# Design review of a nanobody against CsrA

A helical phenylalanine near the end of the chain, with leucine and isoleucine close by, is the most distinctive residue of this site on CsrA, a translational regulator from Borreliella burgdorferi. All structures and binding outcomes here are computed, not measured.

Target sequence: MLVLSRKANESIKINSDIEVLILEIKKDAVKIAIKAPENIKIFRSEIYEFIIEENKKSLLKDKHNISKIKSLFNHYFKNEN

Starting nanobody: QVQLVESGGGLVQAGGSLRLSCAASGFTFSNAIPAWFRRAPGKEREFVAAIYSPTGSTFYTDSVKGRFTISRDHAKNTVSLQMNSLRPEDTAVYYCATLDLLTQRAYWGQGTRVTVSA

Here is the predicted structure of the unmutated complex.
């Protein structure tokens, strides 16, 4: 596991074609940008988990999904991803 | 530029029906989670219904189950909420929302007012 420290406006390169940029550091959140080729799929972890669960359990009902849907519409940086 | 525009709100007597519609421009609902939220006077915004477009799975808050139906129209790029058996407690501003699975951004409409009189 690689651990790095980065300041705002600094980045990380992964291979030749992926870059992770630190755009802004706030008290309770970090705004990042990820540049990558179109074939690289990038998700917020909570969105990814919801997608996997819904695709896997199309035959099951789960009240916890309403709570998860509500949380997906929340934003740390008001009107941002 | 993504925009969501709601329509179909209004005044209706208890027991009546309304159909809300949400038109999108700047993206399509096919790879998304379209949803309806509402905010009653003096209350926080609450979830009403959603559809997970990739599978068509629908979700409803308990108080609207059996009375409200969320649906989408692929050709018109719209999402609708059919509201039947309306009650005074359904009175609220109804917001169209969607989480675009490609951009992972949530978009919100300006809201349409629904008033249900006794």
């Amino acid at each position: 596991m690689l651990v790095l420290s980065r300041k705002a406006n600094e980045s990380i390169k992964i291979n030749s074609d992926i870059e992770v940029l630190i755009l802004e550091i706030k008290k309770d959140a970090v705004k990042i940008a990820i540049k990558a080729p179109e074939n690289i799929k990038i998700f917020r972890s909570e969105i990814y988990e919801f997608i996997i669960e819904e695709n896997k359990k199309s035959l099951l009902k789960d009240k916890h999904n309403i709570s998860k849907i509500k949380s997906l519409f929340n934003h740390y940086f008001k009107n941002e991803n | 530029q993504v925009q969501l525009v709601e329509s179909g709100g209004g005044l209706v007597q208890a027991g009546g029906s309304l159909r809300l519609s949400c038109a999108a421009s700047g993206f399509t609902f096919s790879n998304a989670i379209p949803a309806w939220f509402r905010r009653a006077p003096g209350k926080e915004r609450e979830f009403v219904a959603a559809i997970y477009s990739p599978t068509g799975s629908t979700f409803y808050t308990d108080s609207v189950k059996g009375r409200f139906t969320i649906s989408r129209d692929h050709a018109k790029n719209t999402v609708s909420l059919q509201m039947n058996s309306l009650r005074p407690e359904d009175t609220a501003v109804y917001y169209c929302a969607t989480l675009d699975l490609l951009t992972q951004r949530a978009y919100w409409g300006q809201g349409t007012r629904v008033t249900v009189s006794a």

Residues are numbered sequentially along each chain, not by an antibody scheme. Each variant is made from the best design so far, the incumbent, and compared with it.

Variant 1. The binder takes leucine in place of Pro34 in CDR1 and, in CDR2, arginine in place of Ser57 and tryptophan in place of Phe59. The starting design has no reliable docking, so the old contacts are unknown. Predicted affinity increases, and this becomes the incumbent. Trp59 lies against target Phe50, Glu54 and Ile69, Arg57 forms salt bridges with target Glu54 and Asp62, and Leu34 makes no consistent contact. A broad ring on nonpolar side chains and a positive charge between two acids plausibly anchor CDR2, though no mutation can be credited alone.

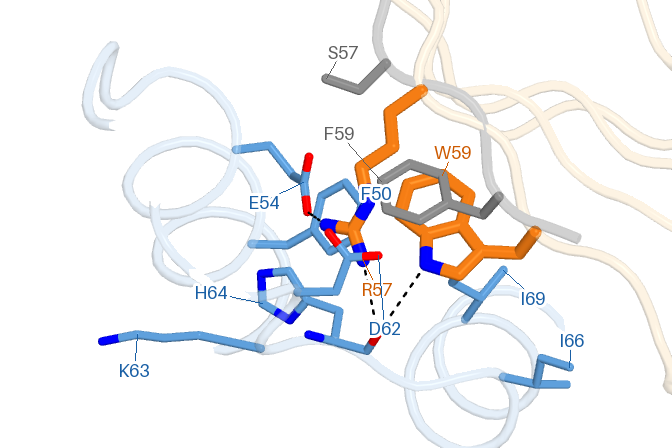
Tryptophan in place of Phe59 and arginine in place of Ser57, with old side chains gray, new ones orange, and target residues including Phe50, Glu54, Asp62 and Ile69 blue. Each close-up shows one of several predicted models, with close polar atoms joined by dashes; the description keeps to bonds found in a majority of the models.

Variant 2. CDR1 receives asparagine in place of Ser30, and CDR3 receives valine in place of Leu101 and serine in place of Ala106. Ser30 has no stable partner, Leu101 rests on target Ile51, and Ala106 grazes target Phe73. The result is a large predicted gain, and all three are carried forward. Val101 meets target Ile47, Phe50 and Ile51, Ser106 hydrogen-bonds to target His75, and Asn30 stays unengaged. Binder Phe47 also replaces binder Ala50 against target Ile69. The compact valine may fit the helix more closely, but the new hydrogen bond could contribute too.

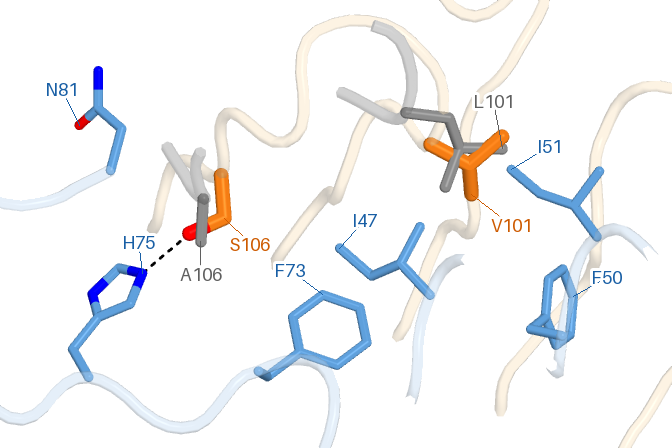
Valine in place of Leu101 and serine in place of Ala106, with target Ile47, Phe50, Ile51, Phe73 and His75.

Variant 3. This variant combines phenylalanine in place of Trp59, leucine in place of Val101 and glutamate in place of Gln104 in CDR3. Trp59 touches target Phe50 and Ile69 and hydrogen-bonds to the His64 backbone, while Val101 covers target Ile47, Phe50 and Ile51. Gln104 hydrogen-bonds to the target backbone at Ile42 and Arg44 and leans on Phe43 and Ile47. The combination ranks far worse. With no dependable docking, new contacts cannot be read. Glutamate lacks the amide hydrogens that glutamine can offer a backbone, but that is only one possible cause.

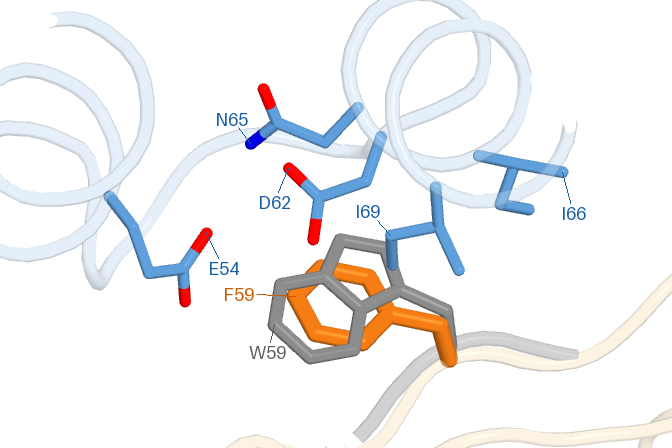
Phenylalanine in place of Trp59, with the old binder laid onto the new pose beside target Glu54, Asp62, Asn65, Ile66 and Ile69.

Variant 4. The mutations are leucine in place of Ala35 in CDR1, with methionine in place of Ala97 and valine in place of Leu99 in CDR3. All three old residues contact target Phe73, and Leu99 also reaches target Ile47 and Leu72. Predicted binding is much weaker, and the binder cannot be placed with confidence. The alanines probably leave room for the target's ring that larger side chains would fill, although shortening residue 99 may also matter.

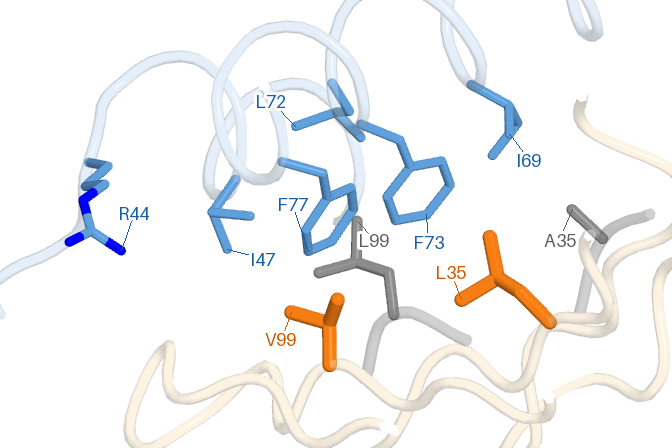
Valine in place of Leu99 and leucine in place of Ala35, near target Ile47, Leu72 and Phe73.

Variant 5. The sole mutation is serine in place of Thr55, a CDR2 residue that only brushes target Glu54. It ranks slightly better and becomes the incumbent. Ser55 touches Glu54 just as lightly, while binder Arg57 gains a hydrogen bond to the backbone of target Asp62. Removing a methyl group may let the loop settle a little differently.

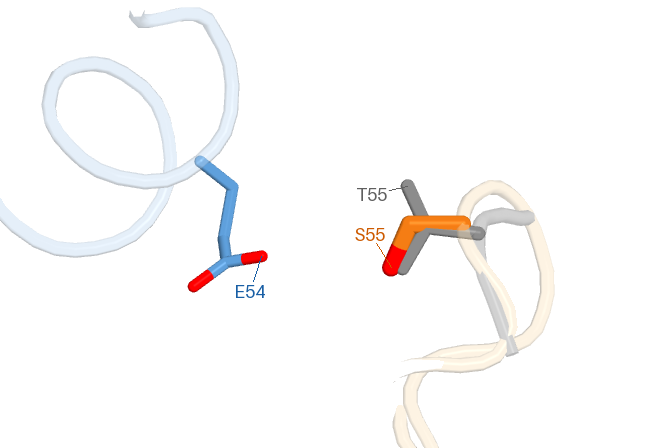
Serine in place of Thr55, beside target Glu54.

Variant 6. Phenylalanine in place of Trp59 now appears alone. In the incumbent, the tryptophan spans target Phe50, His64, Ile66 and Ile69. Predicted affinity decreases sharply. Phe59 reaches only target Asn65 and Ile69, binder Val101 loses target Phe50, and binder Arg57 loses its bond to the target's Asp62 backbone. New hydrogen bonds elsewhere in CDR2 do not compensate. The larger indole seems to bridge the target's helices and the intervening loop in a way the phenyl ring cannot.

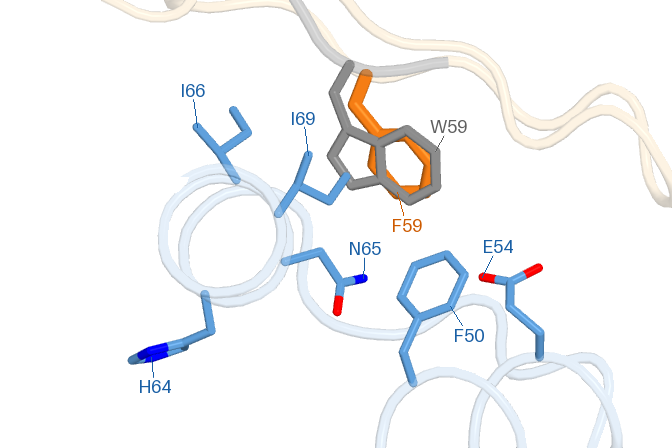
Phenylalanine in place of Trp59, with target Phe50, His64, Asn65, Ile66 and Ile69.

Variant 7. CDR3 takes leucine in place of Val101, which sits on target Phe50 and Ile51. The mutation is computed to be strongly unfavorable. Leu101 keeps only Ile51, although binder Arg57 gains contact with target His64 and binder Trp108 hydrogen-bonds to target His75. Valine branches closer to the backbone, which probably suits this helical surface. This isolated reversal suggests that valine contributes to the predicted gain in variant 2.

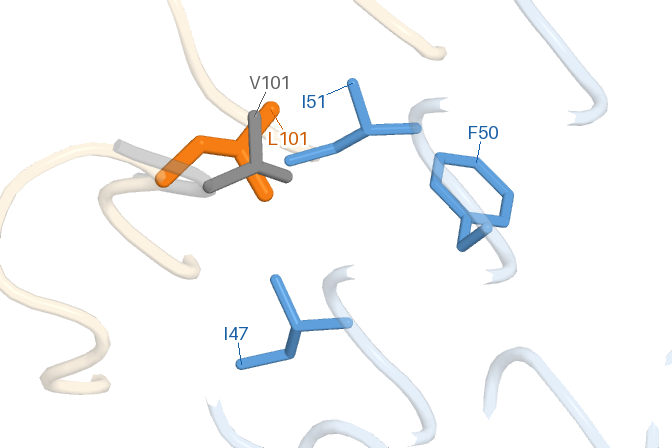
Leucine in place of Val101, against target Ile47, Phe50 and Ile51.

Variant 8. The same position receives phenylalanine in place of Val101, again changing the partner of target Phe50 and Ile51. This time the variant ranks worse, though by less than with leucine. Phe101 contacts target Ile47, Phe50 and Ile51, so its own contacts do not explain the result. Binder Phe47 loses target Ile69, and binder Arg57 trades its backbone bond at target Asp62 for a salt bridge, suggesting that the bulky ring shifts the rest of the interface.

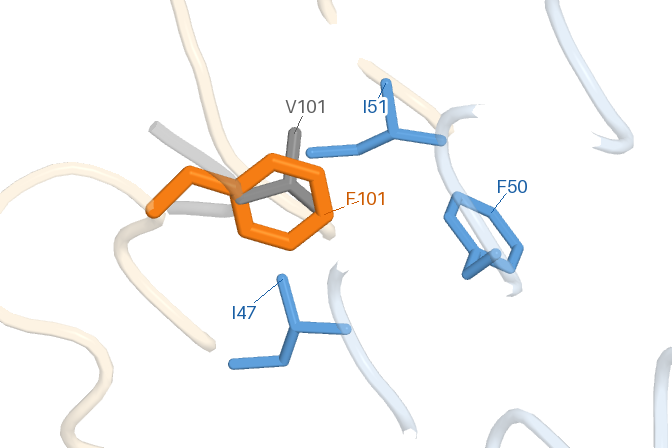
Phenylalanine in place of Val101, against target Ile47, Phe50 and Ile51.

Variant 9. Histidine in place of Trp59 puts a smaller, polar ring where the indole meets target Phe50, His64, Ile66 and Ile69. A large predicted loss follows. His59 hydrogen-bonds to target Glu54 and touches Asn65 and Ile69. Meanwhile, binder Arg57 loses its salt bridge to that glutamate, and binder Val101 leaves target Phe50. The new polar contact appears a poor exchange for nonpolar coverage and a charge pair.

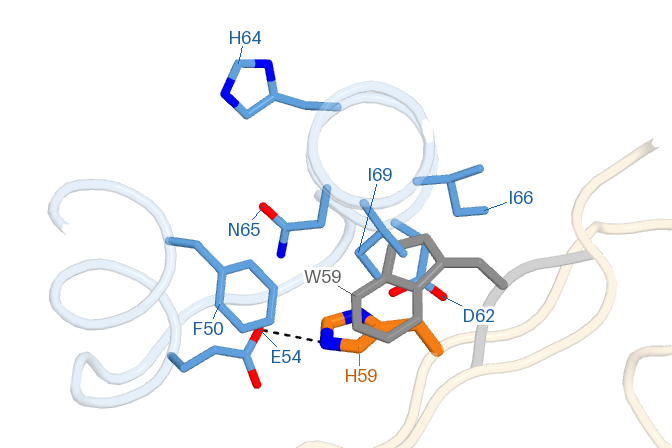
Histidine in place of Trp59, with target Phe50, Glu54, His64, Asn65 and Ile69.

Variant 10. Serine in place of Arg57 joins phenylalanine in place of Trp59 and leucine in place of Val101. Arg57 pairs with target Glu54 and bonds to the Asp62 backbone, while Trp59 and Val101 share target Phe50 among their partners. Predicted binding is far weaker. Ser57 hydrogen-bonds to target Glu54, Phe59 contacts target Phe50, Glu54, Asn65 and Ile69, and Leu101 merely skims the surface. Binder Lys65 also approaches the like charge of target Lys61. Since the mutations at 59 and 101 are each costly alone, the effect of serine cannot be separated.

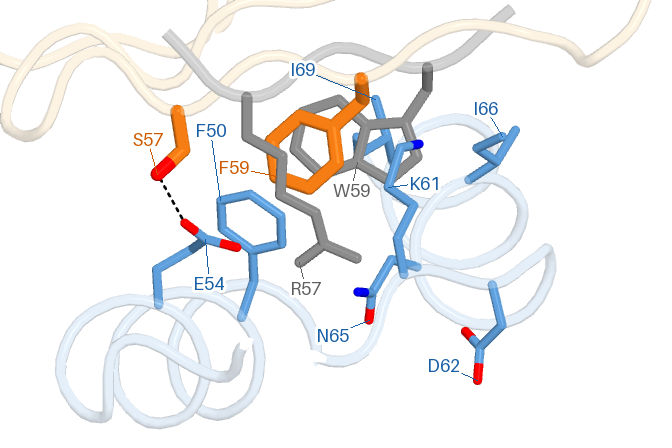
Phenylalanine in place of Trp59 and serine in place of Arg57, with target Phe50, Glu54, Lys61, Asp62 and Ile69.

Variant 11. CDR2 takes phenylalanine in place of Tyr52, while CDR3 takes phenylalanine in place of Ala97 and methionine in place of Thr98. Tyr52 lies on target Phe50 and Glu54, and Ala97 abuts target Phe73, which Thr98 only grazes. The set is computed to be highly unfavorable and yields no trustworthy docking. Crowding of target Phe73 by the new ring at 97 is plausible, but there are no contacts to confirm it.

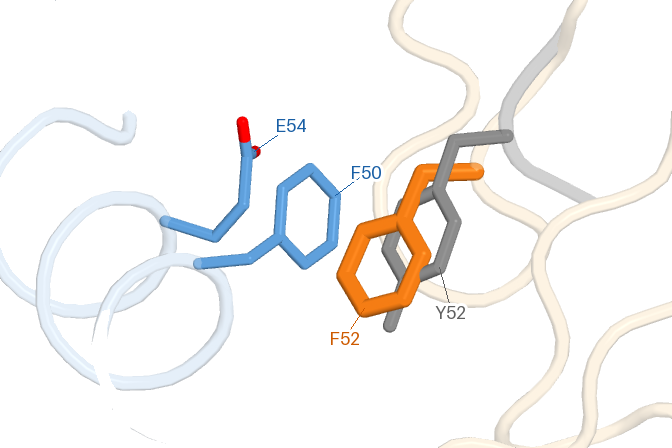
Phenylalanine in place of Tyr52, beside target Phe50 and Glu54.

Variant 12. This variant has asparagine in place of Thr58 in CDR2, serine in place of Trp59 and serine in place of Thr98. The Thr58 backbone hydrogen-bonds to target His64, Trp59 covers target Phe50, His64, Ile66 and Ile69, and Thr98 sits at the edge of target Phe73. Predicted affinity decreases. All three new residues make only glancing contacts, and the backbone bond disappears. Loss of the indole is a likely cause. New hydrogen bonds from binder Ser55 to target Glu54 and Lys57 may soften the effect.

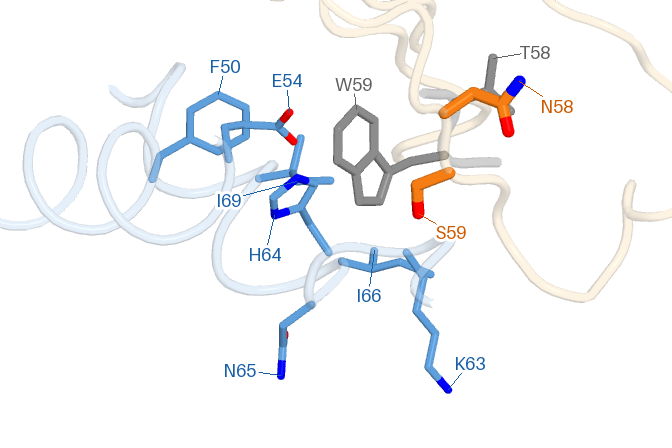
Serine in place of Trp59 and asparagine in place of Thr58, with target Phe50, Lys63, His64, Ile66 and Ile69.

Variant 13. Phenylalanine in place of Tyr52 comes with serine in place of Arg57 and methionine in place of Thr98. On the target, Tyr52 contacts Phe50 and Glu54, Arg57 holds Glu54 and the Asp62 backbone, and Thr98 brushes Phe73. The variant ranks far worse. Phe52 and Met98 keep their predecessors' contacts, whereas Ser57 offers only a hydrogen bond to target Glu54, and binder Val101 loses target Phe50. Removing the arginine is the most visible explanation, though it is not isolated.

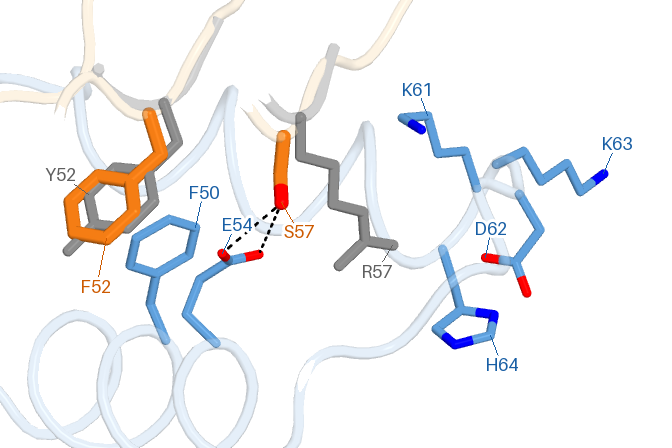
Serine in place of Arg57 and phenylalanine in place of Tyr52, with target Phe50, Glu54, Lys61 and Asp62.

Variant 14. The binder carries tyrosine in place of Trp59, valine in place of Ala97 and methionine in place of Leu99. Trp59 links target Phe50 with His64, Ile66 and Ile69, Ala97 meets target Phe73, and Leu99 meets target Ile47, Leu72 and Phe73. The predicted loss is large. Tyr59 hydrogen-bonds to target Glu54 and Asn65 but misses Phe50 and His64. Val97 and Met99 retain their partners, with Met99 adding target Tyr76. However, binder Ile33 and Ala35 leave target Phe73, and the Arg57 salt bridge breaks. The binder appears to shift, with either loop possibly responsible.

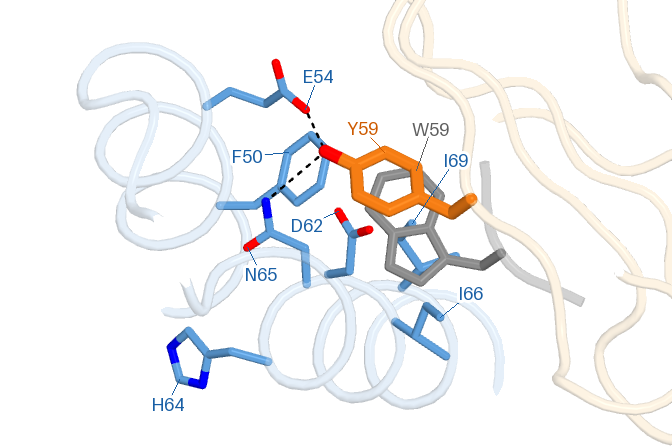
Tyrosine in place of Trp59, with target Phe50, Glu54, His64, Asn65 and Ile69.

Variant 15. Methionine in place of Trp59 offers a flexible nonpolar chain where the indole contacts target Phe50, His64, Ile66 and Ile69. Predicted binding is weaker. Met59 keeps both isoleucines and adds target Leu60 and Asn65, but gives up Phe50 and His64. Nonpolar character alone seems insufficient without the indole's shape. The contacts do not explain why the methionine and serine variants fare less badly than those with smaller aromatic rings.

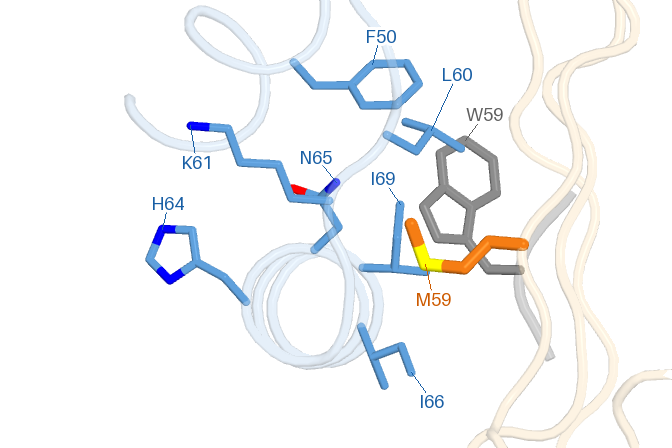
Methionine in place of Trp59, with target Phe50, Leu60, His64, Asn65, Ile66 and Ile69.

The best design overall is variant 5, which carries Asn30, Leu34, Ser55, Arg57, Trp59, Val101 and Ser106. It ranks far better than the start, and its predicted interface is moderately confident.

Final nanobody: QVQLVESGGGLVQAGGSLRLSCAASGFTFNNAILAWFRRAPGKEREFVAAIYSPSGRTWYTDSVKGRFTISRDHAKNTVSLQMNSLRPEDTAVYYCATLDVLTQRSYWGQGTRVTVSA

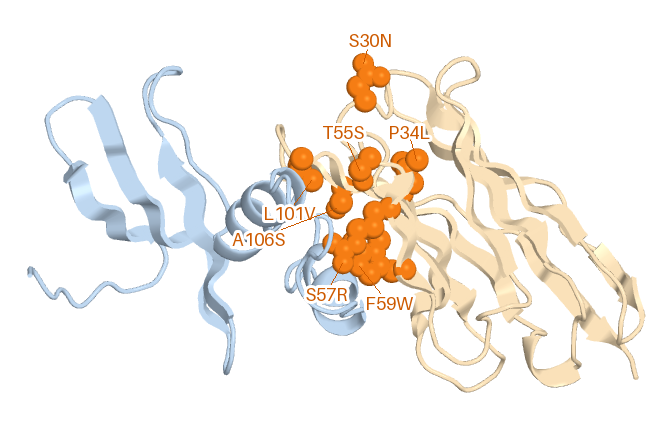
The whole final complex, with the target pale blue, the binder pale orange, and side chains that differ from the start as orange spheres.

The predictions favor a binder that gives target Phe73 a nonpolar pocket, here lined by binder Ile33, Ala35, Phe37, Ala97, Leu99 and Trp108. Every variant that enlarges Ala35 or Ala97 ranks far worse, though always alongside other mutations, so keeping both small is the cautious choice. Supporting contacts come from binder Phe47 on target Ile66, Ile69 and Lys70, and from binder Tyr52 on target Phe50 and Glu54.

The clearest predicted preferences are tryptophan at binder position 59, spanning target Phe50, His64, Ile66 and Ile69, and compact valine at 101, against target Phe50 and Ile51. With less direct evidence, the predictions favor arginine at 57 for target Glu54 and Asp62, and glutamine at 104 for the target backbone at Ile42 and Arg44. Serine at 55 offers a slight predicted gain. The predictions argue against smaller side chains at 59, leucine or phenylalanine at 101, and new hydrogen bonds gained at the expense of covering target Phe50.